Engineer: The target is the curli assembly protein CsgB from Stutzerimonas urumqiensis: MGLPSLCSTLRCACLSLCLLGQPLLAADLLAADLLDNADLAPAPAVLSLPAQLQTIQAYAAGVLQLGQDNEAAITQTGADQLAYILQNGTAQQAFILQQGAYNTALIEQIGTGNLAAISQIGSGNDAAIHQHGDYNSATIEQLGDGLSSTVIQYGNGQTVEVIQHR

The starting design is a 68-residue minibinder: GRFILRVPGYDPDYELIVERTYKNGTTEDIEFDREEYDPDTDTYYYYLDDDDDDDIDIDTVTIRPKNQ

Structure prediction before any mutation:
């Protein structure tokens, strides 16, 4: 029954300023850090006690959005995951889902209306999507261990899906 | 392992380049084991089975206008 931990793993992404080059290092830490869970858990029991002692580790997620109407979401479950989304432009959508350990994902979108999604389930997987142009769509799905792919799109209106299973 | 590349609505004025880079830095084009086209969905599928070479670093899929 773990009661507590329900949140921290899922939320770290929303907003980061992160990479914060933070305006300030305010010690309040709500950073993209899991403990921004102030609403979620903090106070008390961050979580199921004993097993959580090591939970504070390295989730790293960052989102930088320049322009208007861009949407991004990162969901990380597990340990030692790394995810970055950079959107420069308008009306772009980027989604990263990581479950497992040691997965790395990067999405870079420059332009208008692009859609990108990365799903990594397993360990040690590496994925990147770069979209430069308008209304392109790209998806990478990795299920397994040690998988690595990059998708690069230039132009407009192109769709590519990569599926790797091991 | 299995690698599937799915390209719906592929515009022939674009080129699709799929490259494999190895840990020693060399890169070569991937030759897929099978290619299929589904006319009902206007989708090209490219398959590569048994992809377990430990020397592989990363596979890169690029689609861009024929230039031009």
């Amino acid at each position: 029954m773990g009661l507590p931990s329900l949140c921290s793993t899922l939320r770290c992404a929303c907003l980061s300023l992160c990479l914060l080059g933070q305006p300030l290092l305010a010690a309040d830490l709500l950073a993209a850090d899991l403990l921004d869970n102030a609403d979620l858990a903090p106070a008390p029991a961050v979580l199921s006690l004993p097993a959580q002692l090591q939970t504070i580790q390295a989730y790293a997620a960052g989102v930088l959005q320049l322009g208007q109407d861009n949407e991004a979401a990162i969901t990380q479950t597990g340990a030692d995951q790394l995810a970055y989304i950079l959107q420069n432009g308008t009306a772009q959508q980027a989604f990263i889902l990581q479950q497992g350990a040691y997965n790395t994902a990067l999405i870079e979108q420059i332009g208008t209306g692009n859609l990108a999604a990365i799903s990594q389930i397993g360990s040690g997987n590496d994925a990147a999507i770069h979209q430069h142009g308008d209304y392109n769509s790209a998806t990478i799905e990795q299920l397994g261990d040690g998988l690595s792919s990059t998708v690069i799109q230039y132009g407009n209106g192109q769709t590519v899906e990569v599926i790797q299973h091991r | 392992g299995r690698f599937i590349l799915r390209v719906p609505g592929y515009d022939p004025d674009y080129e699709l380049i799929v490259e494999r880079t190895y840990k020693n830095g060399t890169t070569e084009d991937i030759e897929f084991d099978r290619e299929e086209y589904d006319p009902d969905t206007d989708t090209y599928y490219y398959y590569l089975d048994d992809d377990d070479d430990d020397d592989i670093d990363i596979d890169t899929v690029t689609i861009r206008p024929k230039n031009q």

Where do they meet?

Analyst: At the target's last two strands, Ser148 through Arg166. Binder strand 6 pairs with target residues 148 to 154, and binder strand 1 with 161 to 165. All structures and outcomes here are predictions, not measurements.

Engineer: Take glutamate in place of binder Asp51, a loop residue whose backbone hydrogen-bonds to target Arg166. How does this variant bind?

Analyst: Far more tightly than the start, by prediction, so it becomes the best design so far. Glu51 has no steady contact, but binder Asp52 now packs against Arg166. The loop may sit better, though that hardly explains so large a gain.

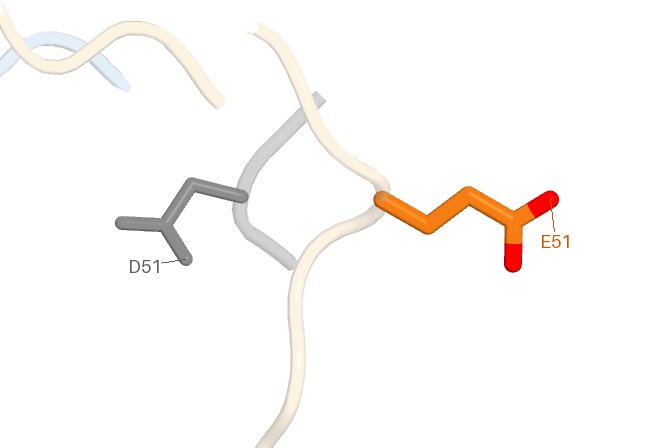
Glutamate (orange) in place of Asp51 (gray), with the old binder overlaid on the new pose and no target residue (otherwise blue) near enough to draw. Here and below, any dashes link polar atoms that lie close in one sampled model; some don't hold up in repeat predictions, and the text doesn't count them.

Engineer: Binder Ile63 pairs with target Ile152 and Tyr154 and rests on Gln153, Gln158 and Val160. Would leucine there be preferred?

Analyst: No, the best design so far is predicted to bind far better. The variant cannot be placed with confidence, so no contact can be blamed.

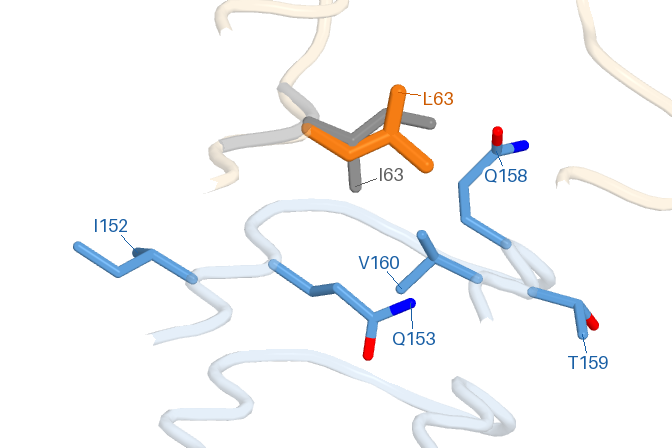
Leucine in place of Ile63, with target Gln153, Gln158 and Val160.

Engineer: Rank isoleucine in place of binder Thr62, which lies against target Ile152.

Analyst: The best design so far is modelled as much stronger. Ile62 adds contact with target Tyr154, but binder Asp52 loses its salt bridge to Arg166, and Asp59 its pairing with Ser148. The larger side chain may shift the strand.

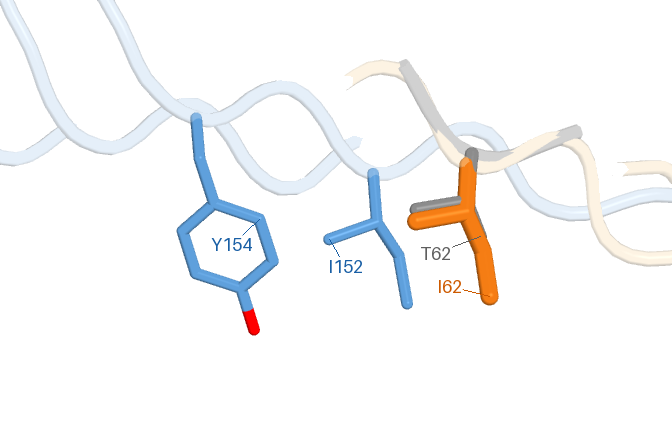
Isoleucine in place of Thr62, with target Ile152 and Tyr154.

Engineer: Binder Arg2 pairs through its backbone with target His165. How does glutamate there compare?

Analyst: It is predicted to bind more tightly and is carried forward. The pairing is unchanged, so charge may be the reason: an acid could suit the neighbourhood of target Arg166.

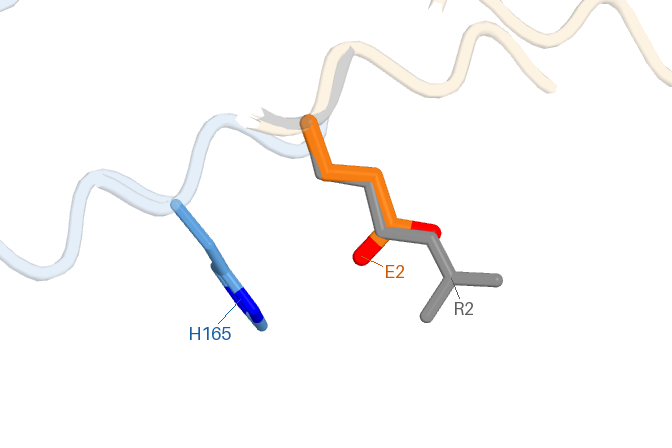
Glutamate in place of Arg2, with target His165.

Engineer: Binder Ile58 rests on target Ser148 and Ser149, and Asp59 pairs with Ser148 and Thr150. Would tryptophan at 58 with asparagine at 59 be preferred?

Analyst: No, predicted binding is weaker. Asn59 adds a hydrogen bond to Ser148, but Trp58 loses Ser149, and binder Asp52 stops packing on Arg166. Bulk or lost charge could be responsible.

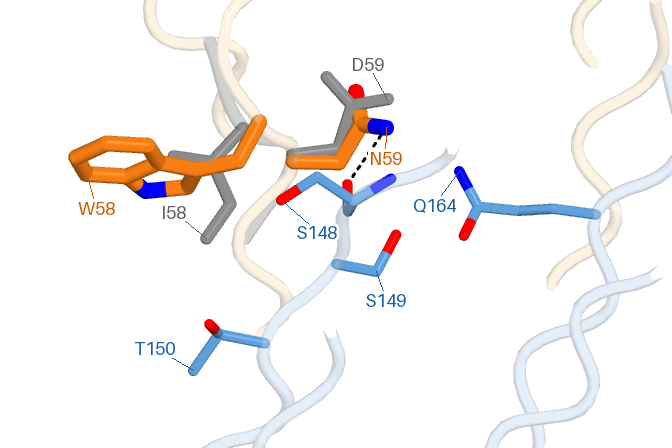
Tryptophan and asparagine in place of Ile58 and Asp59, with target Ser148, Ser149 and Thr150.

Engineer: Rank glutamine in place of binder Phe3, which covers target Val162 and Gln164.

Analyst: The best design so far is computed to bind far more strongly. Gln3 hydrogen-bonds to Gln164 but leaves Val162, and binder Asp52 loses its salt bridge. A polar amide is probably a poor substitute for a ring over valine.

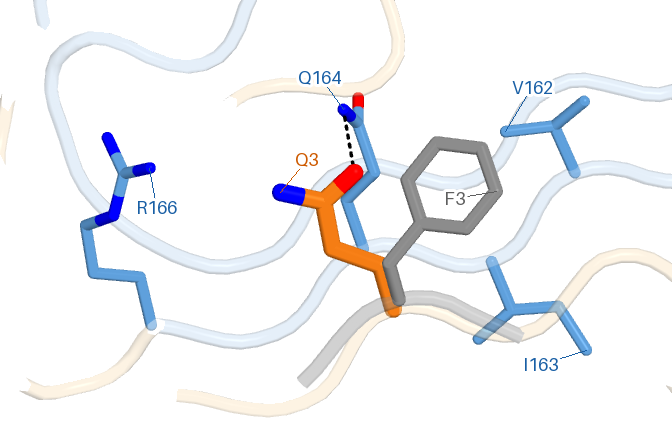
Glutamine in place of Phe3, with target Val162 and Gln164.

Engineer: Consider leucine in place of binder Ile63 again, now with Glu2 present. Isoleucine still touches target Gln153, Gln158 and Val160. How does it bind?

Analyst: About as well as the best design so far, by prediction, and Ile63 stays. Leu63 keeps the pairing, Gln158 and Val160, losing only Gln153. Leucine can apparently fit, so the earlier result may reflect a more fragile background.

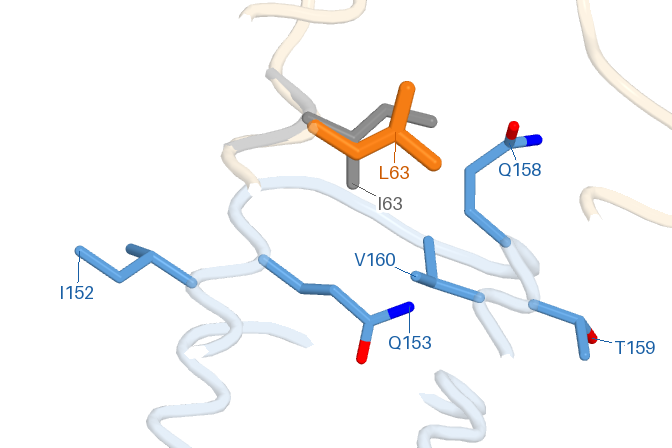
Leucine in place of Ile63 alongside Glu2, with target Gln153, Gln158 and Val160.

Engineer: Binder Asn24 sits in a loop with no steady target contact. Would aspartate be preferred?

Analyst: No, neither is predicted to bind better. Asp24 also stays clear of the target, probably too far away for its charge to matter.

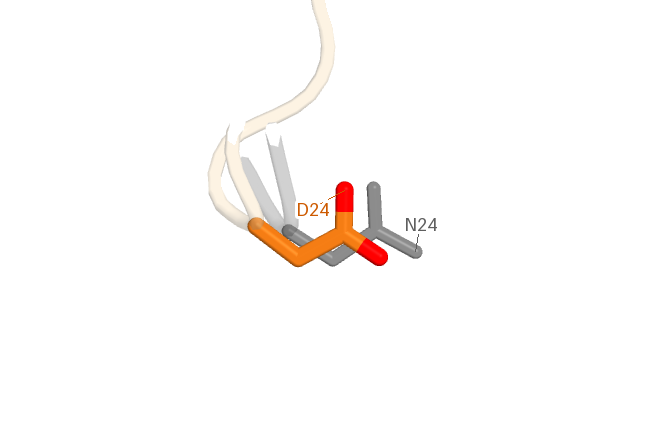
Aspartate in place of Asn24, with no target residue near enough to draw.

Engineer: Rank serine in place of binder Asp11, a loop residue that grazes target Gln158.

Analyst: Their predicted binding is about equal. Ser11 only brushes Gln158 too, so this contact likely contributes little.

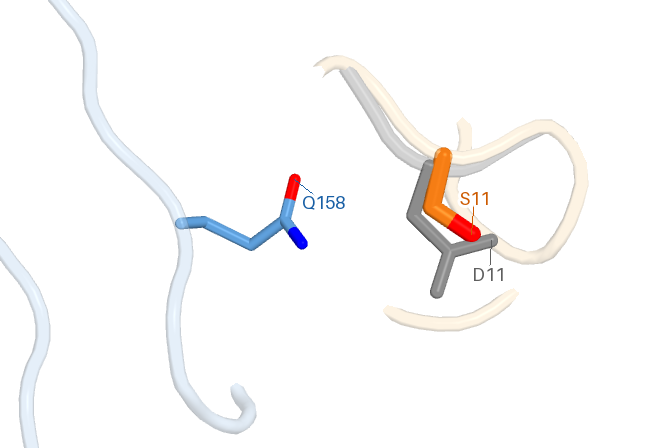
Serine in place of Asp11, with target Gln158.

Engineer: What about tyrosine in place of binder Phe3, over target Val162 and Gln164, with glutamate in place of Arg64, against target Tyr154?

Analyst: Modelled binding is about the same, and neither swap is kept. Both residues retain those contacts. The ring at 3 seems to tolerate a hydroxyl, and 64 either charge, though the effects could cancel.

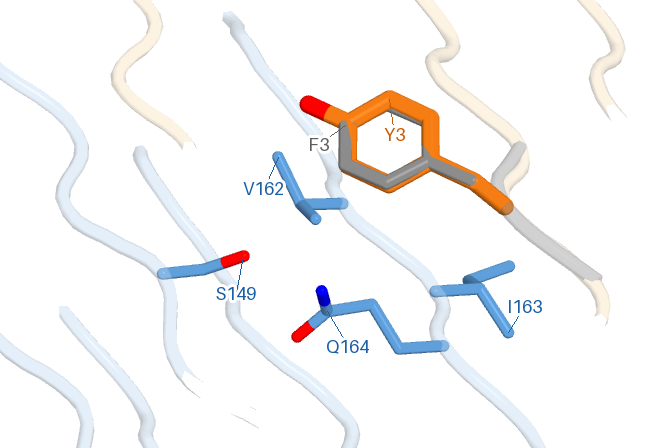
Tyrosine in place of Phe3, with target Val162 and Gln164.

Engineer: Binder Leu5 lightly touches target Val160, Glu161 and Val162. Would tyrosine there be preferred, together with leucine in place of Arg64, beside Tyr154?

Analyst: No, it is expected to bind far more weakly. Leu64 keeps Tyr154. Tyr5 packs on Val162 while binder Phe3 loses it, and despite new contacts elsewhere, backbone bonds to target His165 and Ser148 disappear. Crowding by tyrosine is plausible, but neither swap is isolated.

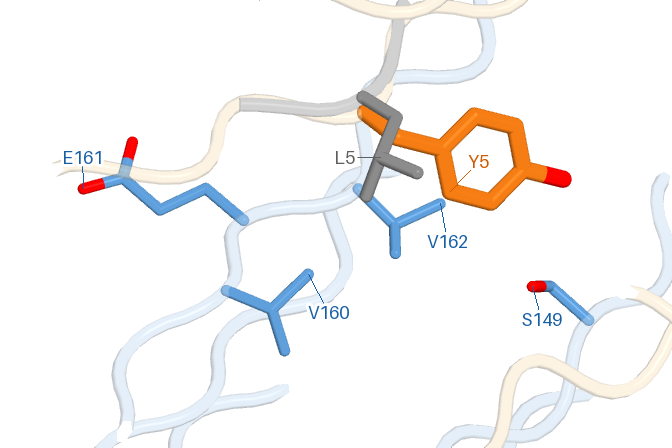
Tyrosine in place of Leu5, with target Val160, Glu161 and Val162.

Engineer: Rank proline in place of binder Glu2, paired with target His165, plus methionine in place of Ile63, on Gln153, Gln158 and Val160.

Analyst: The best design so far is predicted to be stronger. Pro2 keeps the backbone bond but drops the charge. Met63 loses Gln153, but so does leucine at no clear cost, so that alone is an unlikely explanation.

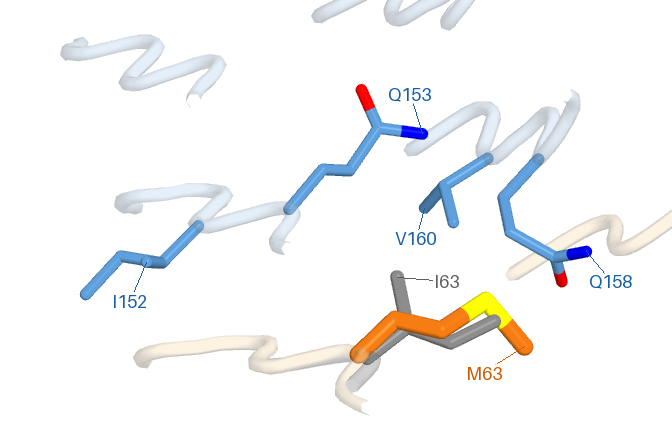
Methionine in place of Ile63, with target Gln153, Gln158 and Val160.

Engineer: How does the design bind with arginine in place of binder Asp59, which pairs with target Ser148 and Thr150?

Analyst: More weakly, by prediction. The pairing survives, but Arg59 sits near target Arg166, and binder Asp52 stops packing there. Repulsion between like charges is a likely cause.

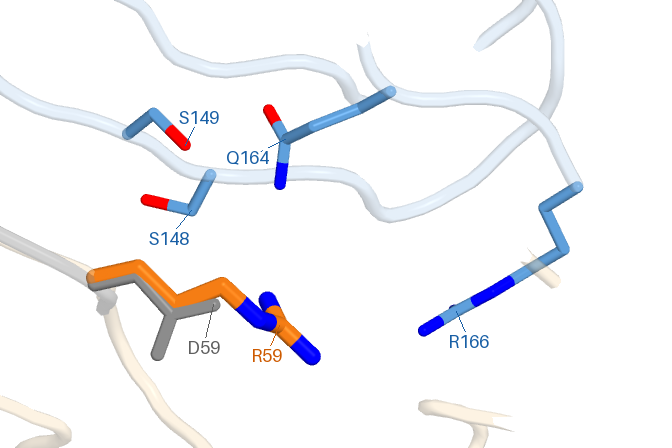
Arginine in place of Asp59, with target Ser148 and Arg166.

Engineer: The backbone of binder Asp57 hydrogen-bonds to target Ser148, and Ile58 rests on Ser148 and Ser149. Would leucine at 57 with valine at 58 be preferred?

Analyst: Yes, it is predicted to bind better, and both swaps are carried forward. The contacts are unchanged and don't explain it. These residues may favor a strand more, but neither can be credited alone.

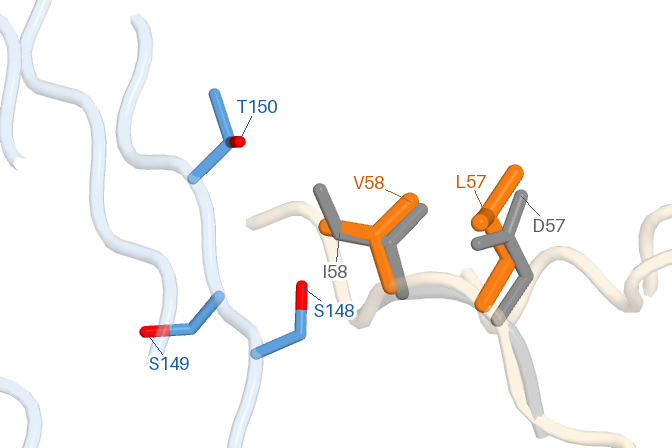
Leucine and valine in place of Asp57 and Ile58, with target Ser148 and Ser149.

Engineer: Rank glutamate in place of that Val58, which lies on target Ser148 and Ser149.

Analyst: The best design so far is modelled as far stronger. Glu58 gains a hydrogen bond to target Thr150 but loses Ser149, as tryptophan does. This spot seems to suit a compact, nonpolar side chain.

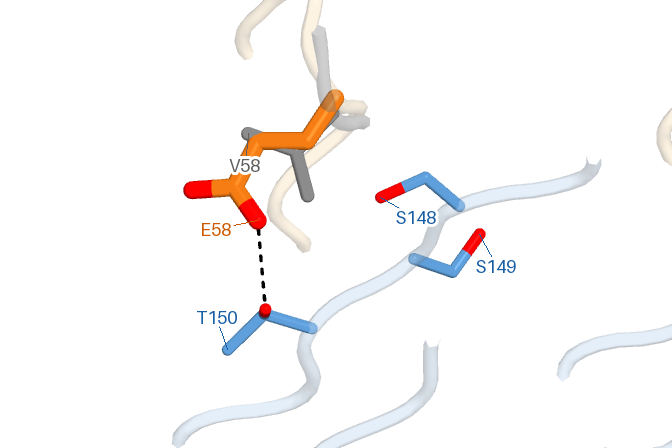
Glutamate in place of Val58, with target Ser148, Ser149 and Thr150.

Engineer: How does it bind with arginine in place of binder Glu2, paired with target His165, and methionine in place of Phe3, over Val162 and Gln164?

Analyst: Computed binding is weaker. Arg2 keeps the pairing, while Met3 holds Gln164 but loses Val162. Reversing a helpful charge and removing the ring could both contribute.

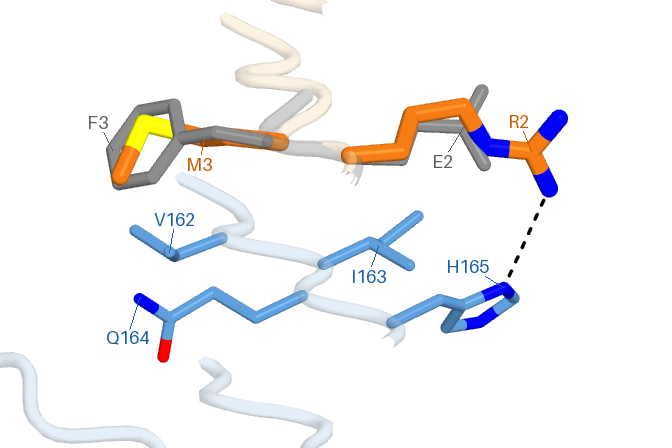
Arginine and methionine in place of Glu2 and Phe3, with target Val162, Gln164 and His165.

Engineer: Binder Val7 only skims target Thr159. Would isoleucine be preferred?

Analyst: No, predicted binding is about equal. Ile7 hardly reaches Thr159 either, and a new contact between binder Val58 and target Val46 brings no evident benefit.

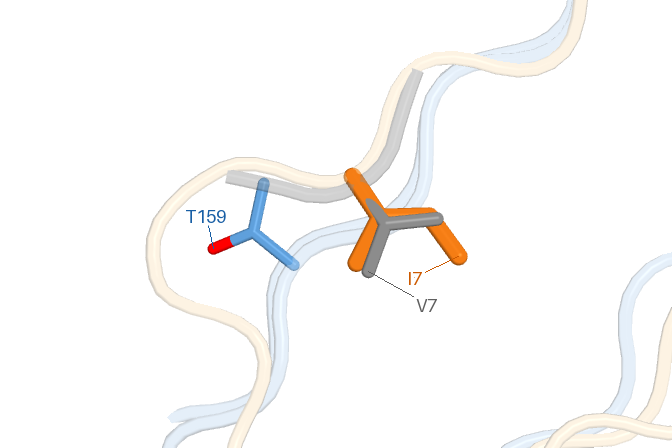
Isoleucine in place of Val7, with target Thr159.

Engineer: Which design is best overall?

Analyst: The one with Glu2, Glu51, Leu57 and Val58, predicted to bind far better than the start, with a confidently modelled interface: GEFILRVPGYDPDYELIVERTYKNGTTEDIEFDREEYDPDTDTYYYYLDDEDDDDILVDTVTIRPKNQ

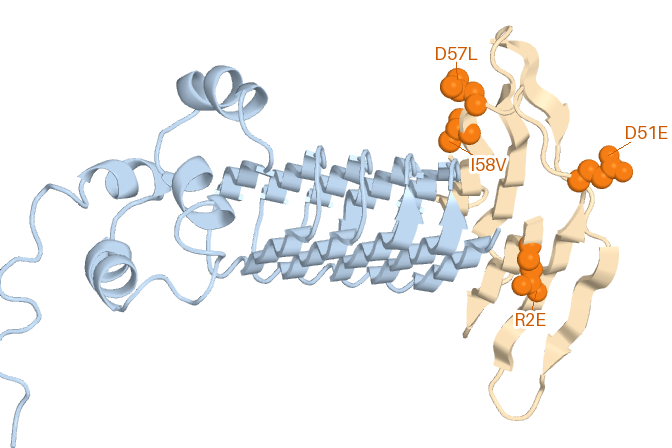
The final complex, with the target pale blue, the binder pale orange and the changed side chains as orange spheres.

Engineer: What does this target want from a binder?

Analyst: The predictions favor backbone pairing along both target strands, through binder positions 2, 4 and 6 on one and 59, 61 and 63 on the other. They favor an aromatic ring at 3 over target Val162, a compact nonpolar residue at 58 against Ser149, threonine over isoleucine at 62, and isoleucine at 63 against Val160, with leucine less dependable.

Glutamate is favored at 2 and 51, and aspartate at 59. The best design also keeps salt bridges from binder Asp52 to target Arg166 and from binder Arg6 to target Glu161. Binder positions 7, 11 and 24 tolerate modest swaps.

The predictions argue against positive charge near target Arg166, against trading nonpolar packing for a hydrogen bond at 3 or 58, and, less certainly, against large rings at 5 or 58.